# Stepwise changes to a minibinder against a YlxR domain protein

The target was a YlxR domain-containing protein from Corynebacterium, and the sequence used may represent just one domain of it.

Target sequence: MQANRARPIRLRTCIAHRTTHPDSELLRVVATTTAEGTVIAVPDPQRSHPGRGAWIQPTLAAYELAEKRRAFGRALRVSAAVDTGQIRKYLEAKAAKEPHAVAGDGRGEDPEIVRKTEH

The site comprised strands and neighbouring loops, mostly near the target's N-terminus, where arginines were interspersed with threonines and nonpolar residues. The binder was a helical protein of 90 residues.

Starting binder: NRRLLRRIIREFEEVFVNLLEEDISEEELEDPRFMDRRLENSIRTFLRHYLRRHGLDEDREEIYRILRRRFRRRLLRIVRRVLRRARRRQ

In silico complex, binder last:
Amino acid sequence: MQANRARPIRLRTCIAHRTTHPDSELLRVVATTTAEGTVIAVPDPQRSHPGRGAWIQPTLAAYELAEKRRAFGRALRVSAAVDTGQIRKYLEAKAAKEPHAVAGDGRGEDPEIVRKTEH
Amino acid sequence: NRRLLRRIIREFEEVFVNLLEEDISEEELEDPRFMDRRLENSIRTFLRHYLRRHGLDEDREEIYRILRRRFRRRLLRIVRRVLRRARRRQ
Repeated sequence: MQANRARPIRLRTCIAHRTTHPDSELLRVVATTTAEGTVIAVPDPQRSHPGRGAWIQPTLAAYELAEKRRAFGRALRVSAAVDTGQIRKYLEAKAAKEPHAVAGDGRGEDPEIVRKTEH
Repeated sequence: NRRLLRRIIREFEEVFVNLLEEDISEEELEDPRFMDRRLENSIRTFLRHYLRRHGLDEDREEIYRILRRRFRRRLLRIVRRVLRRARRRQ
């Protein structure tokens, strides 16, 4: 039974470049706190974790820019330092399995600034 | 054609309001130049993916101009609605 009208498109801002994308093109990331009190950022590709999420293009380049700009903590609304190592490991694993996609699939090119996509 | 356009208008409005409520600060909502740019970029991003997702062969630039004109006139009303909701939650 396939009576679905595709769900409405939802737009989210990628935290790395602050660009607008359909959420289907982004990785959801959530914060959790370990028993020791460390806040970690966890990839949520199934979108199954409760709470507020942050959204990022699923590339190592976007990860590195988000780290440089300290965007994970800001978007996840945590004041403590956030361990993002699991995000990096997830993206490295994804890149190793899809080398061609990583090379050409960035598509974060003109979100709001430089758009010069094809007319 | 007219029914499709009405659906596109309704769905874009829902998408845009959600974006503003989730991702845009009150300071940004009060900046008209920022909001004009955000509206235009949102329309372009939405149409690109909507038409592709639904396999529609419509003239994207024609629909963009219709949405831009309509939503520029409504932008102040939409922003006021979002601001009222945000302030009520605080």

From the binder's first helix, Val15 rested on target Leu11, Glu22 formed a salt bridge with target Arg12, and Asp23 hydrogen-bonded to target Thr13. From its third helix, Thr45 and His49 met target Pro22, Phe46 and Tyr50 covered target Ile9, and Arg53 bonded to the backbone of target Arg7.

All structures and effects on binding described here were computed predictions, not measurements. Each step applied one or more changes to the best binder so far, called the template.

## Step 1: Thr45→Val

Binder Thr45, which lay against target His21 and Pro22, became valine. The change was expected to help greatly, and the variant became the template. Val45 sat on target Thr20 and Pro22 in a shifted pose, while target Arg12 exchanged its salt bridge to binder Glu22 for a hydrogen bond to binder Asn18. Valine has threonine's shape with a methyl replacing the hydroxyl, which probably suited the proline ring and the methyl of target Thr20.

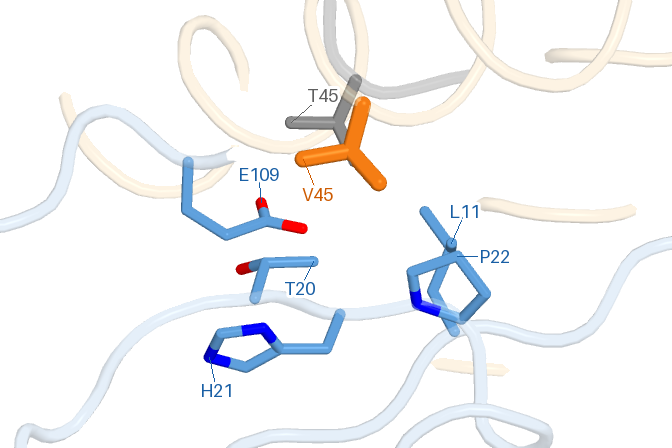
Thr45→Val, with the old side chain in gray, the new one in orange and target residues, including Thr20, His21 and Pro22, in blue. In every panel, a dashed line is a polar contact in that particular model; the description keeps to bonds found in a majority of the models.

## Step 2: Arg38→Asp

In the third helix, aspartate replaced binder Arg38, a hydrogen-bond partner of target Thr13. This was expected to hurt and was not kept. Asp38 bonded to target Thr20 instead, the pose moved, and binder Asp23 lost a hydrogen bond to target Thr13. A short acid presumably could not stand in for a long hydrogen-bond donor.

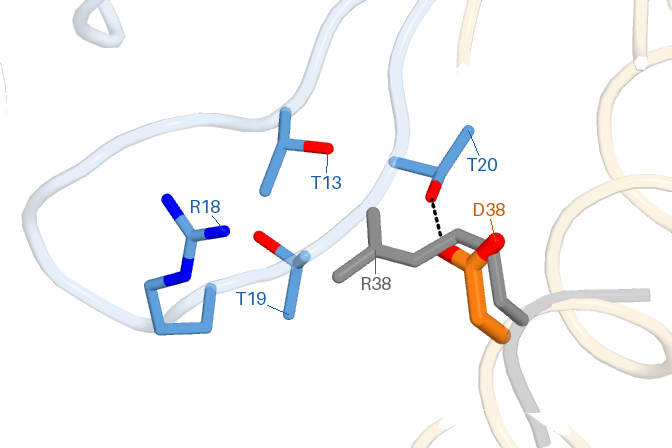
Arg38→Asp beside target Thr13, Arg18, Thr19 and Thr20.

## Step 3: Leu19→Pro and Glu22→Asp

Proline replaced binder Leu19, which lay on target Leu11 and Arg12, and aspartate replaced binder Glu22, which touched target Arg12 and bonded through its backbone to target Arg52. The pair was expected to hurt badly and was discarded. The variant could not be placed reliably on the target. Proline, lacking the amide hydrogen a helix needs, was the likelier cause, though this step did not separate the changes.

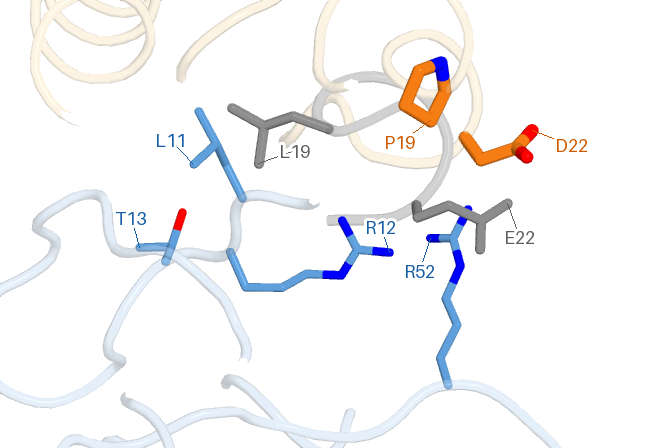
Leu19→Pro and Glu22→Asp, laid onto the template's pose near target Leu11, Arg12, Thr13 and Arg52.

## Step 4: Val15→Met

Binder Val15, in contact with target Ile9 and Leu11, was lengthened to methionine. Little difference was expected, so valine stayed. In an adjusted pose, Met15 touched only target Leu11, which binder Val45 now reached too. The gain and loss may have cancelled.

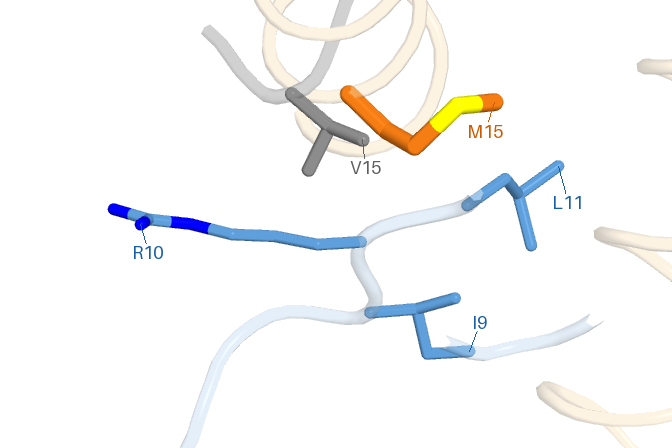
Val15→Met with target Ile9, Arg10 and Leu11.

## Step 5: Val45→Ser

Serine took the place of binder Val45, which rested on target Thr20 and Pro22. Expected to hurt severely, the change was dropped. Ser45 stayed against target Thr20 and bonded to its backbone but left Pro22. Binder Arg48 gained a salt bridge to target Glu25, and binder Asn18 lost its bond to target Arg12. The new polar contacts apparently could not replace a snug nonpolar fit.

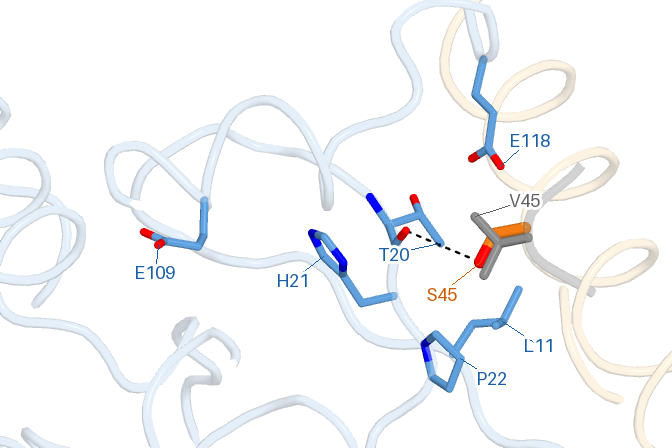
Val45→Ser near target Leu11, Thr20, His21 and Pro22.

## Step 6: Phe46→Leu

Binder Phe46, whose ring lay on target Ile9, became leucine. This was expected to hurt a great deal, and phenylalanine was retained. Leu46 still reached Ile9, but the pose shifted, binder Tyr50 came off that residue, and binder Arg53 lost its bond to the target Arg7 backbone. Target Arg12 also switched from binder Asn18 back to a salt bridge with Glu22. The broad ring probably kept its neighbours seated on the target loop.

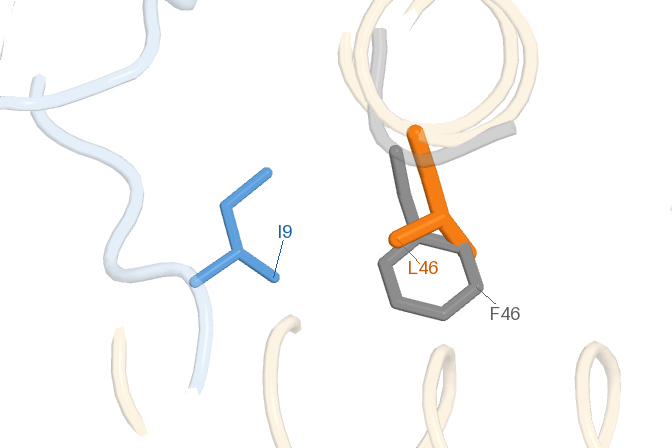
Phe46→Leu beside target Ile9.

## Step 7: Glu22→Asn

Binder Glu22, which leaned on target Arg12 and made a backbone hydrogen bond to target Arg52, was changed to asparagine. The substitution was expected to hurt, leaving the template as it was. Asn22 only grazed the two arginines, so in this template a shorter, neutral residue seems to have loosened that edge of the interface.

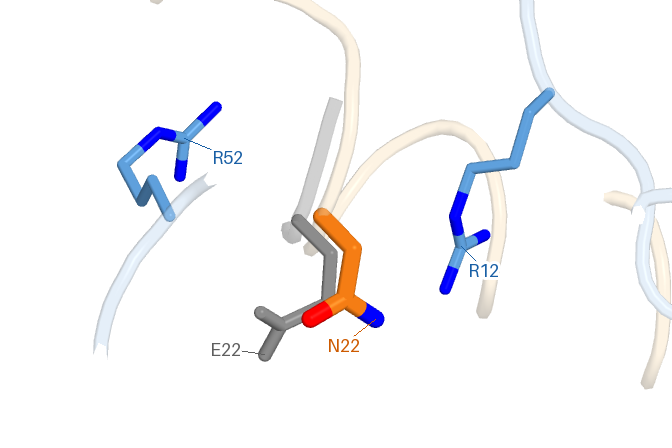
Glu22→Asn with target Arg12 and Arg52.

## Step 8: Val45→Trp

Tryptophan was substituted for binder Val45, the residue seated on target Thr20 and Pro22. It was expected to hurt greatly and went no further. No dependable arrangement of the complex emerged. Most likely the indole was too large for a space that accommodated valine.

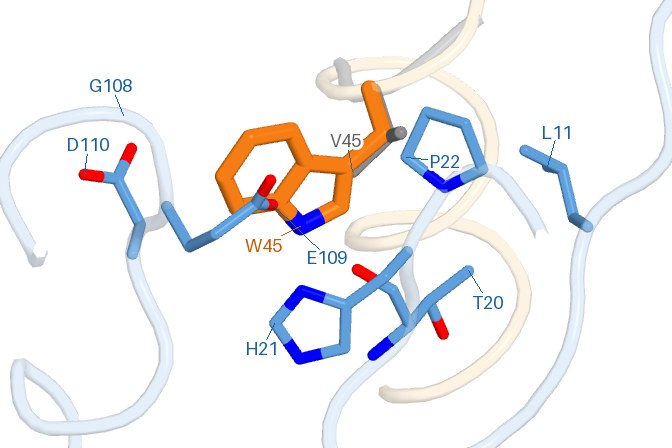
Val45→Trp, laid onto the template's pose near target Leu11, Thr20, His21 and Pro22.

## Step 9: Asn41→Gly

Binder Asn41, in the third helix, only brushed target Thr20 and Asp110 before it became glycine. The change was expected to hurt and was set aside. Gly41 made no lasting contact, and the pose moved. The contacts explained little here, although glycine's flexibility may have weakened the helix.

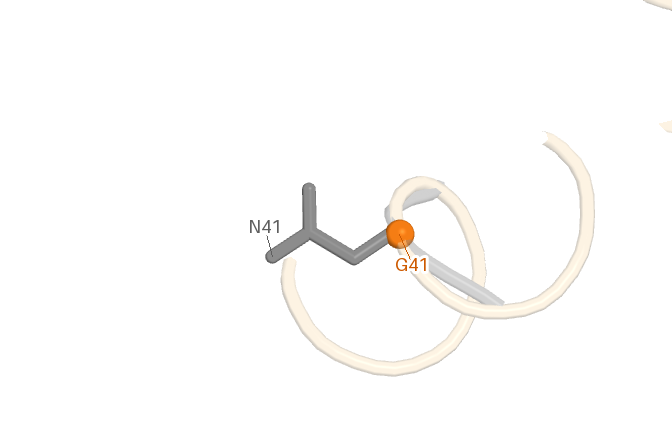
Asn41→Gly, with the old binder laid onto the new pose and no target residue near enough to draw.

## Step 10: Arg38→Lys

Lysine replaced binder Arg38, which hydrogen-bonded to target Thr13. This was expected to help, and it was carried forward. In a shifted pose, Lys38 bonded to target Thr13, Thr20 and the backbone of Arg18. Binder Ser42 gained a bond to target Thr20, while binder Asp23 traded a bond to target Thr13 for a salt bridge with Arg12 and a backbone bond to Arg18. Binder Asn18 let go of target Arg12. Lysine's compact ammonium group probably fitted among the clustered oxygens better than a flat guanidinium.

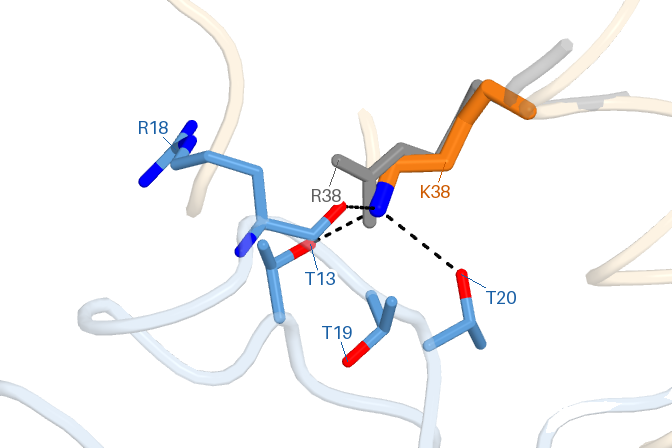
Arg38→Lys beside target Thr13, Arg18, Thr19 and Thr20.

## Step 11: Leu19→Met and Arg33→Glu

Binder Leu19, lying on target Leu11 and Arg12, became methionine, while binder Arg33, a third-helix residue with no stable contact, became glutamate. Together they were expected to help, and both entered the template. Met19 kept leucine's partners and added target Thr20, whereas Glu33 stayed off the target. Binder Val15, Ile24 and Val45 gained contacts with target Arg10, Thr13 and Thr20, respectively. Methionine's reach may have tightened the fit, and glutamate may have eased repulsion between two arginine-rich proteins, but neither was tested alone.

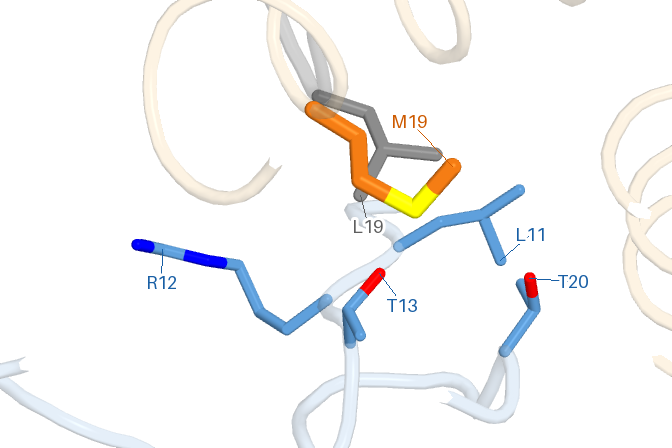
Leu19→Met with target Leu11, Arg12, Thr13 and Thr20.

## Step 12: Glu22→Asn and Arg52→Glu

Asparagine again replaced binder Glu22, beside target Arg12 and Arg52, and the binder's own Arg52, which had no regular partner on the target, became glutamate. The pair was expected neither to help nor to hurt and was not adopted. Asn22 kept the backbone bond to target Arg52 but left Arg12, Glu52 remained free, and binder Lys38 no longer pressed on target Thr13. Either the newer template or the second change could explain the contrast with step 7.

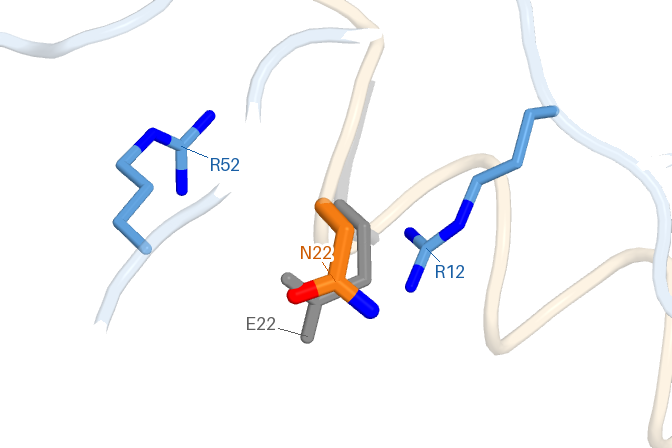
Glu22→Asn near target Arg12 and Arg52.

## Step 13: His54→Tyr

Binder His54, a third-helix residue without a persistent target contact, became tyrosine. Predicted binding was essentially unchanged, and histidine remained. Tyr54 found no partner either, which probably explained the indifference, although binder Lys38 eased away from target Thr13.

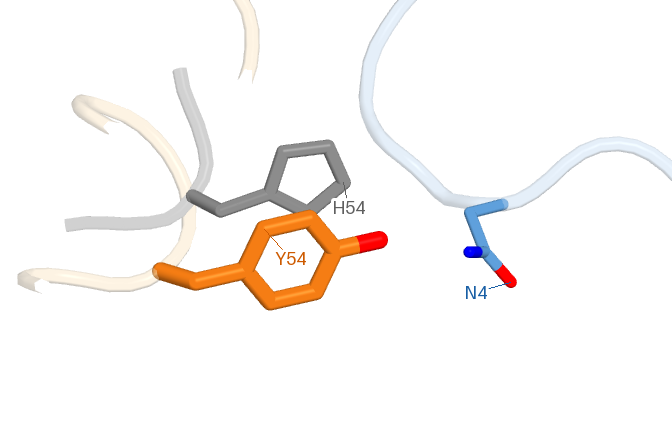
His54→Tyr with target Asn4.

## Step 14: Lys38→Thr

Binder Lys38, bonded to target Thr13, Thr20 and the Arg18 backbone, was shortened to threonine. The change was expected to hurt, so lysine stayed. Thr38 scarcely reached target Thr20. As the pose moved, the contacts that binder Val15, Ile24 and Val45 had gained in step 11 disappeared, though binder Met19 and Phe34 picked up target Thr13 and Arg18, respectively. Threonine was probably too short to link lysine's partners.

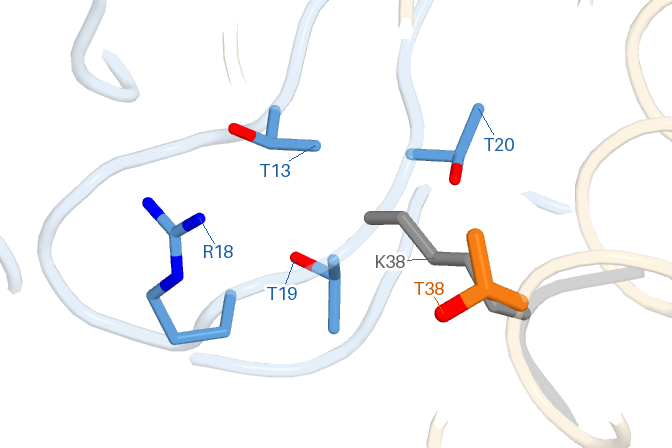
Lys38→Thr beside target Thr13, Arg18, Thr19 and Thr20.

## Step 15: Glu22→Asp

Binder Glu22, adjoining target Arg12 and Arg52, became aspartate, this time alone. No real effect was expected, and the template stood. Asp22 preserved the backbone bond to target Arg52 but lost touch with Arg12, and binder Lys38 sat less closely on target Thr13. A backbone bond needs no particular side chain, which may explain the tolerance. The result also pointed toward proline in step 3, albeit on a different template.

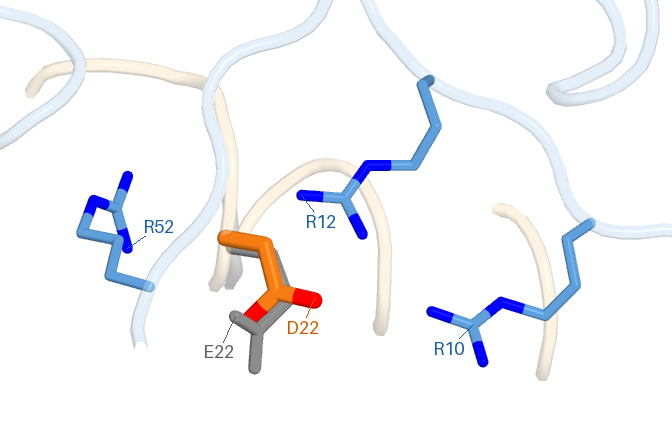
Glu22→Asp with target Arg10, Arg12 and Arg52.

## Step 16: Asn18→Asp and Glu22→Asn

Binder Asn18, by now without a stable contact, became aspartate, and binder Glu22, against target Arg12 and Arg52, became asparagine. The combination was expected to be neutral and was not kept. Asn22 retained both contacts in a shifted pose, while binder Lys38 loosened against target Thr13. Asp18 formed a salt bridge with target Arg12 as binder Asp23 lost its own, suggesting that the arginine merely changed partners.

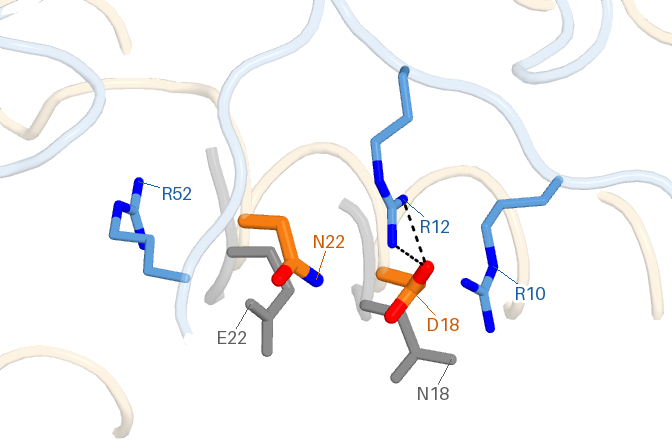
Asn18→Asp and Glu22→Asn near target Arg10, Arg12 and Arg52.

## Step 17: Ile24→Leu and Arg52→Glu

Leucine replaced binder Ile24, a loop residue resting on target Thr13, and glutamate replaced the unengaged binder Arg52. Binding was expected to stay much the same, so neither was retained. Leu24 also rested on target Thr13, and Glu52 made no consistent contact. Binder Phe34 gained target Arg18 while binder Val45 lost target Thr20. The two isomers appeared to do a similar job in the loop.

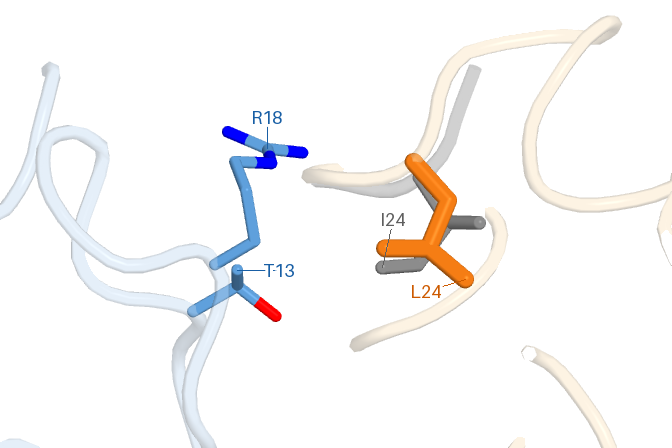
Ile24→Leu with target Thr13 and Arg18.

## Step 18: Val15→Ala and Asn18→Asp

Binder Val15, touching target Arg10 and Leu11, was trimmed to alanine, and the unpartnered binder Asn18 became aspartate. These changes were expected to make little difference and were left behind. Ala15 held on to target Leu11 only, and Asp18 again took the target Arg12 salt bridge from binder Asp23. Contact with Leu11, common to valine, methionine and alanine, may have been all that position 15 needed.

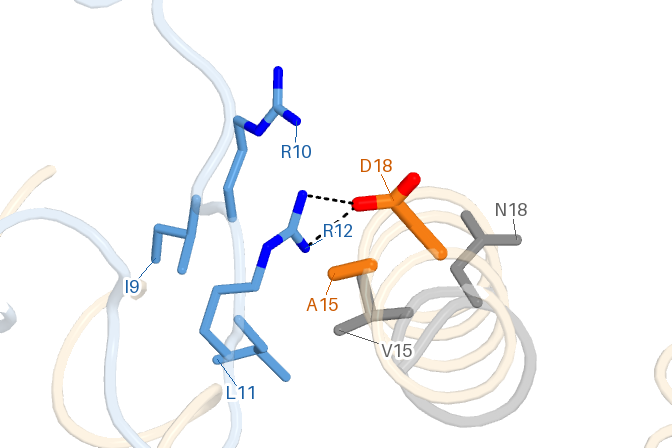
Val15→Ala and Asn18→Asp beside target Ile9, Arg10, Leu11 and Arg12.

## Step 19: Ile9→Glu and Lys38→Met

The binder's Ile9, a first-helix residue with no lasting target contact, became glutamate, and its Lys38, bonded to target Thr13, Arg18 and Thr20, became methionine. The pair was expected to hurt and was rejected. Glu9 stayed unengaged, and Met38 lay on target Thr13 without hydrogen bonds. Binder Met19 gained target Thr13, but binder Ile24 lost it and binder Val45 lost target Thr20. Removing the ammonium group was the likelier cause, though Glu9 could not be excluded.

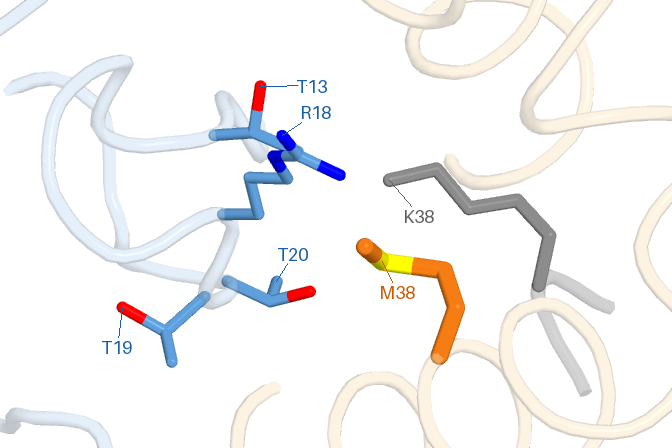
Lys38→Met with target Thr13, Arg18, Thr19 and Thr20.

## The design with Leu19→Met, Arg33→Glu, Arg38→Lys and Thr45→Val

The best design was the template from step 11. Its interface was modelled with confidence, and its four changes together were expected to help greatly relative to the start.

Final binder: NRRLLRRIIREFEEVFVNMLEEDISEEELEDPEFMDRKLENSIRVFLRHYLRRHGLDEDREEIYRILRRRFRRRLLRIVRRVLRRARRRQ

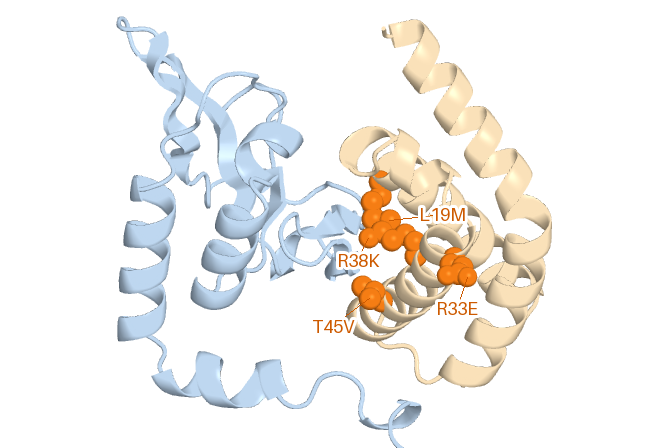
The whole final complex, with the target in pale blue, the binder in pale orange and the side chains that differ from the start as orange spheres.

## What this target wants from a binder

On the binder's third helix, the predictions favored a compact nonpolar valine at 45 against target Thr20, His21 and Pro22, and an aromatic ring at 46 on target Ile9, supported by binder Tyr50 and Arg53. At 38 they favored a long, positively charged donor, lysine above arginine, to link target Thr13, Thr20 and the Arg18 backbone.

On the first helix, they favored a nonpolar residue at 19 across target Leu11 and Arg12, with methionine doing best in the company of binder Glu33. Binder Asp23 and Glu28 formed salt bridges with target Arg12 and Arg18, respectively, though neither was varied, and another acid at 18 seemed only to compete for Arg12. Binder positions 15, 24, 52 and 54 tolerated what was tried, as did 22 when its backbone bond to target Arg52 survived.

The predictions argued against polar or bulky residues at binder position 45, leucine at 46, short or uncharged side chains at 38, and probably helix breakers such as proline at 19 or glycine at 41.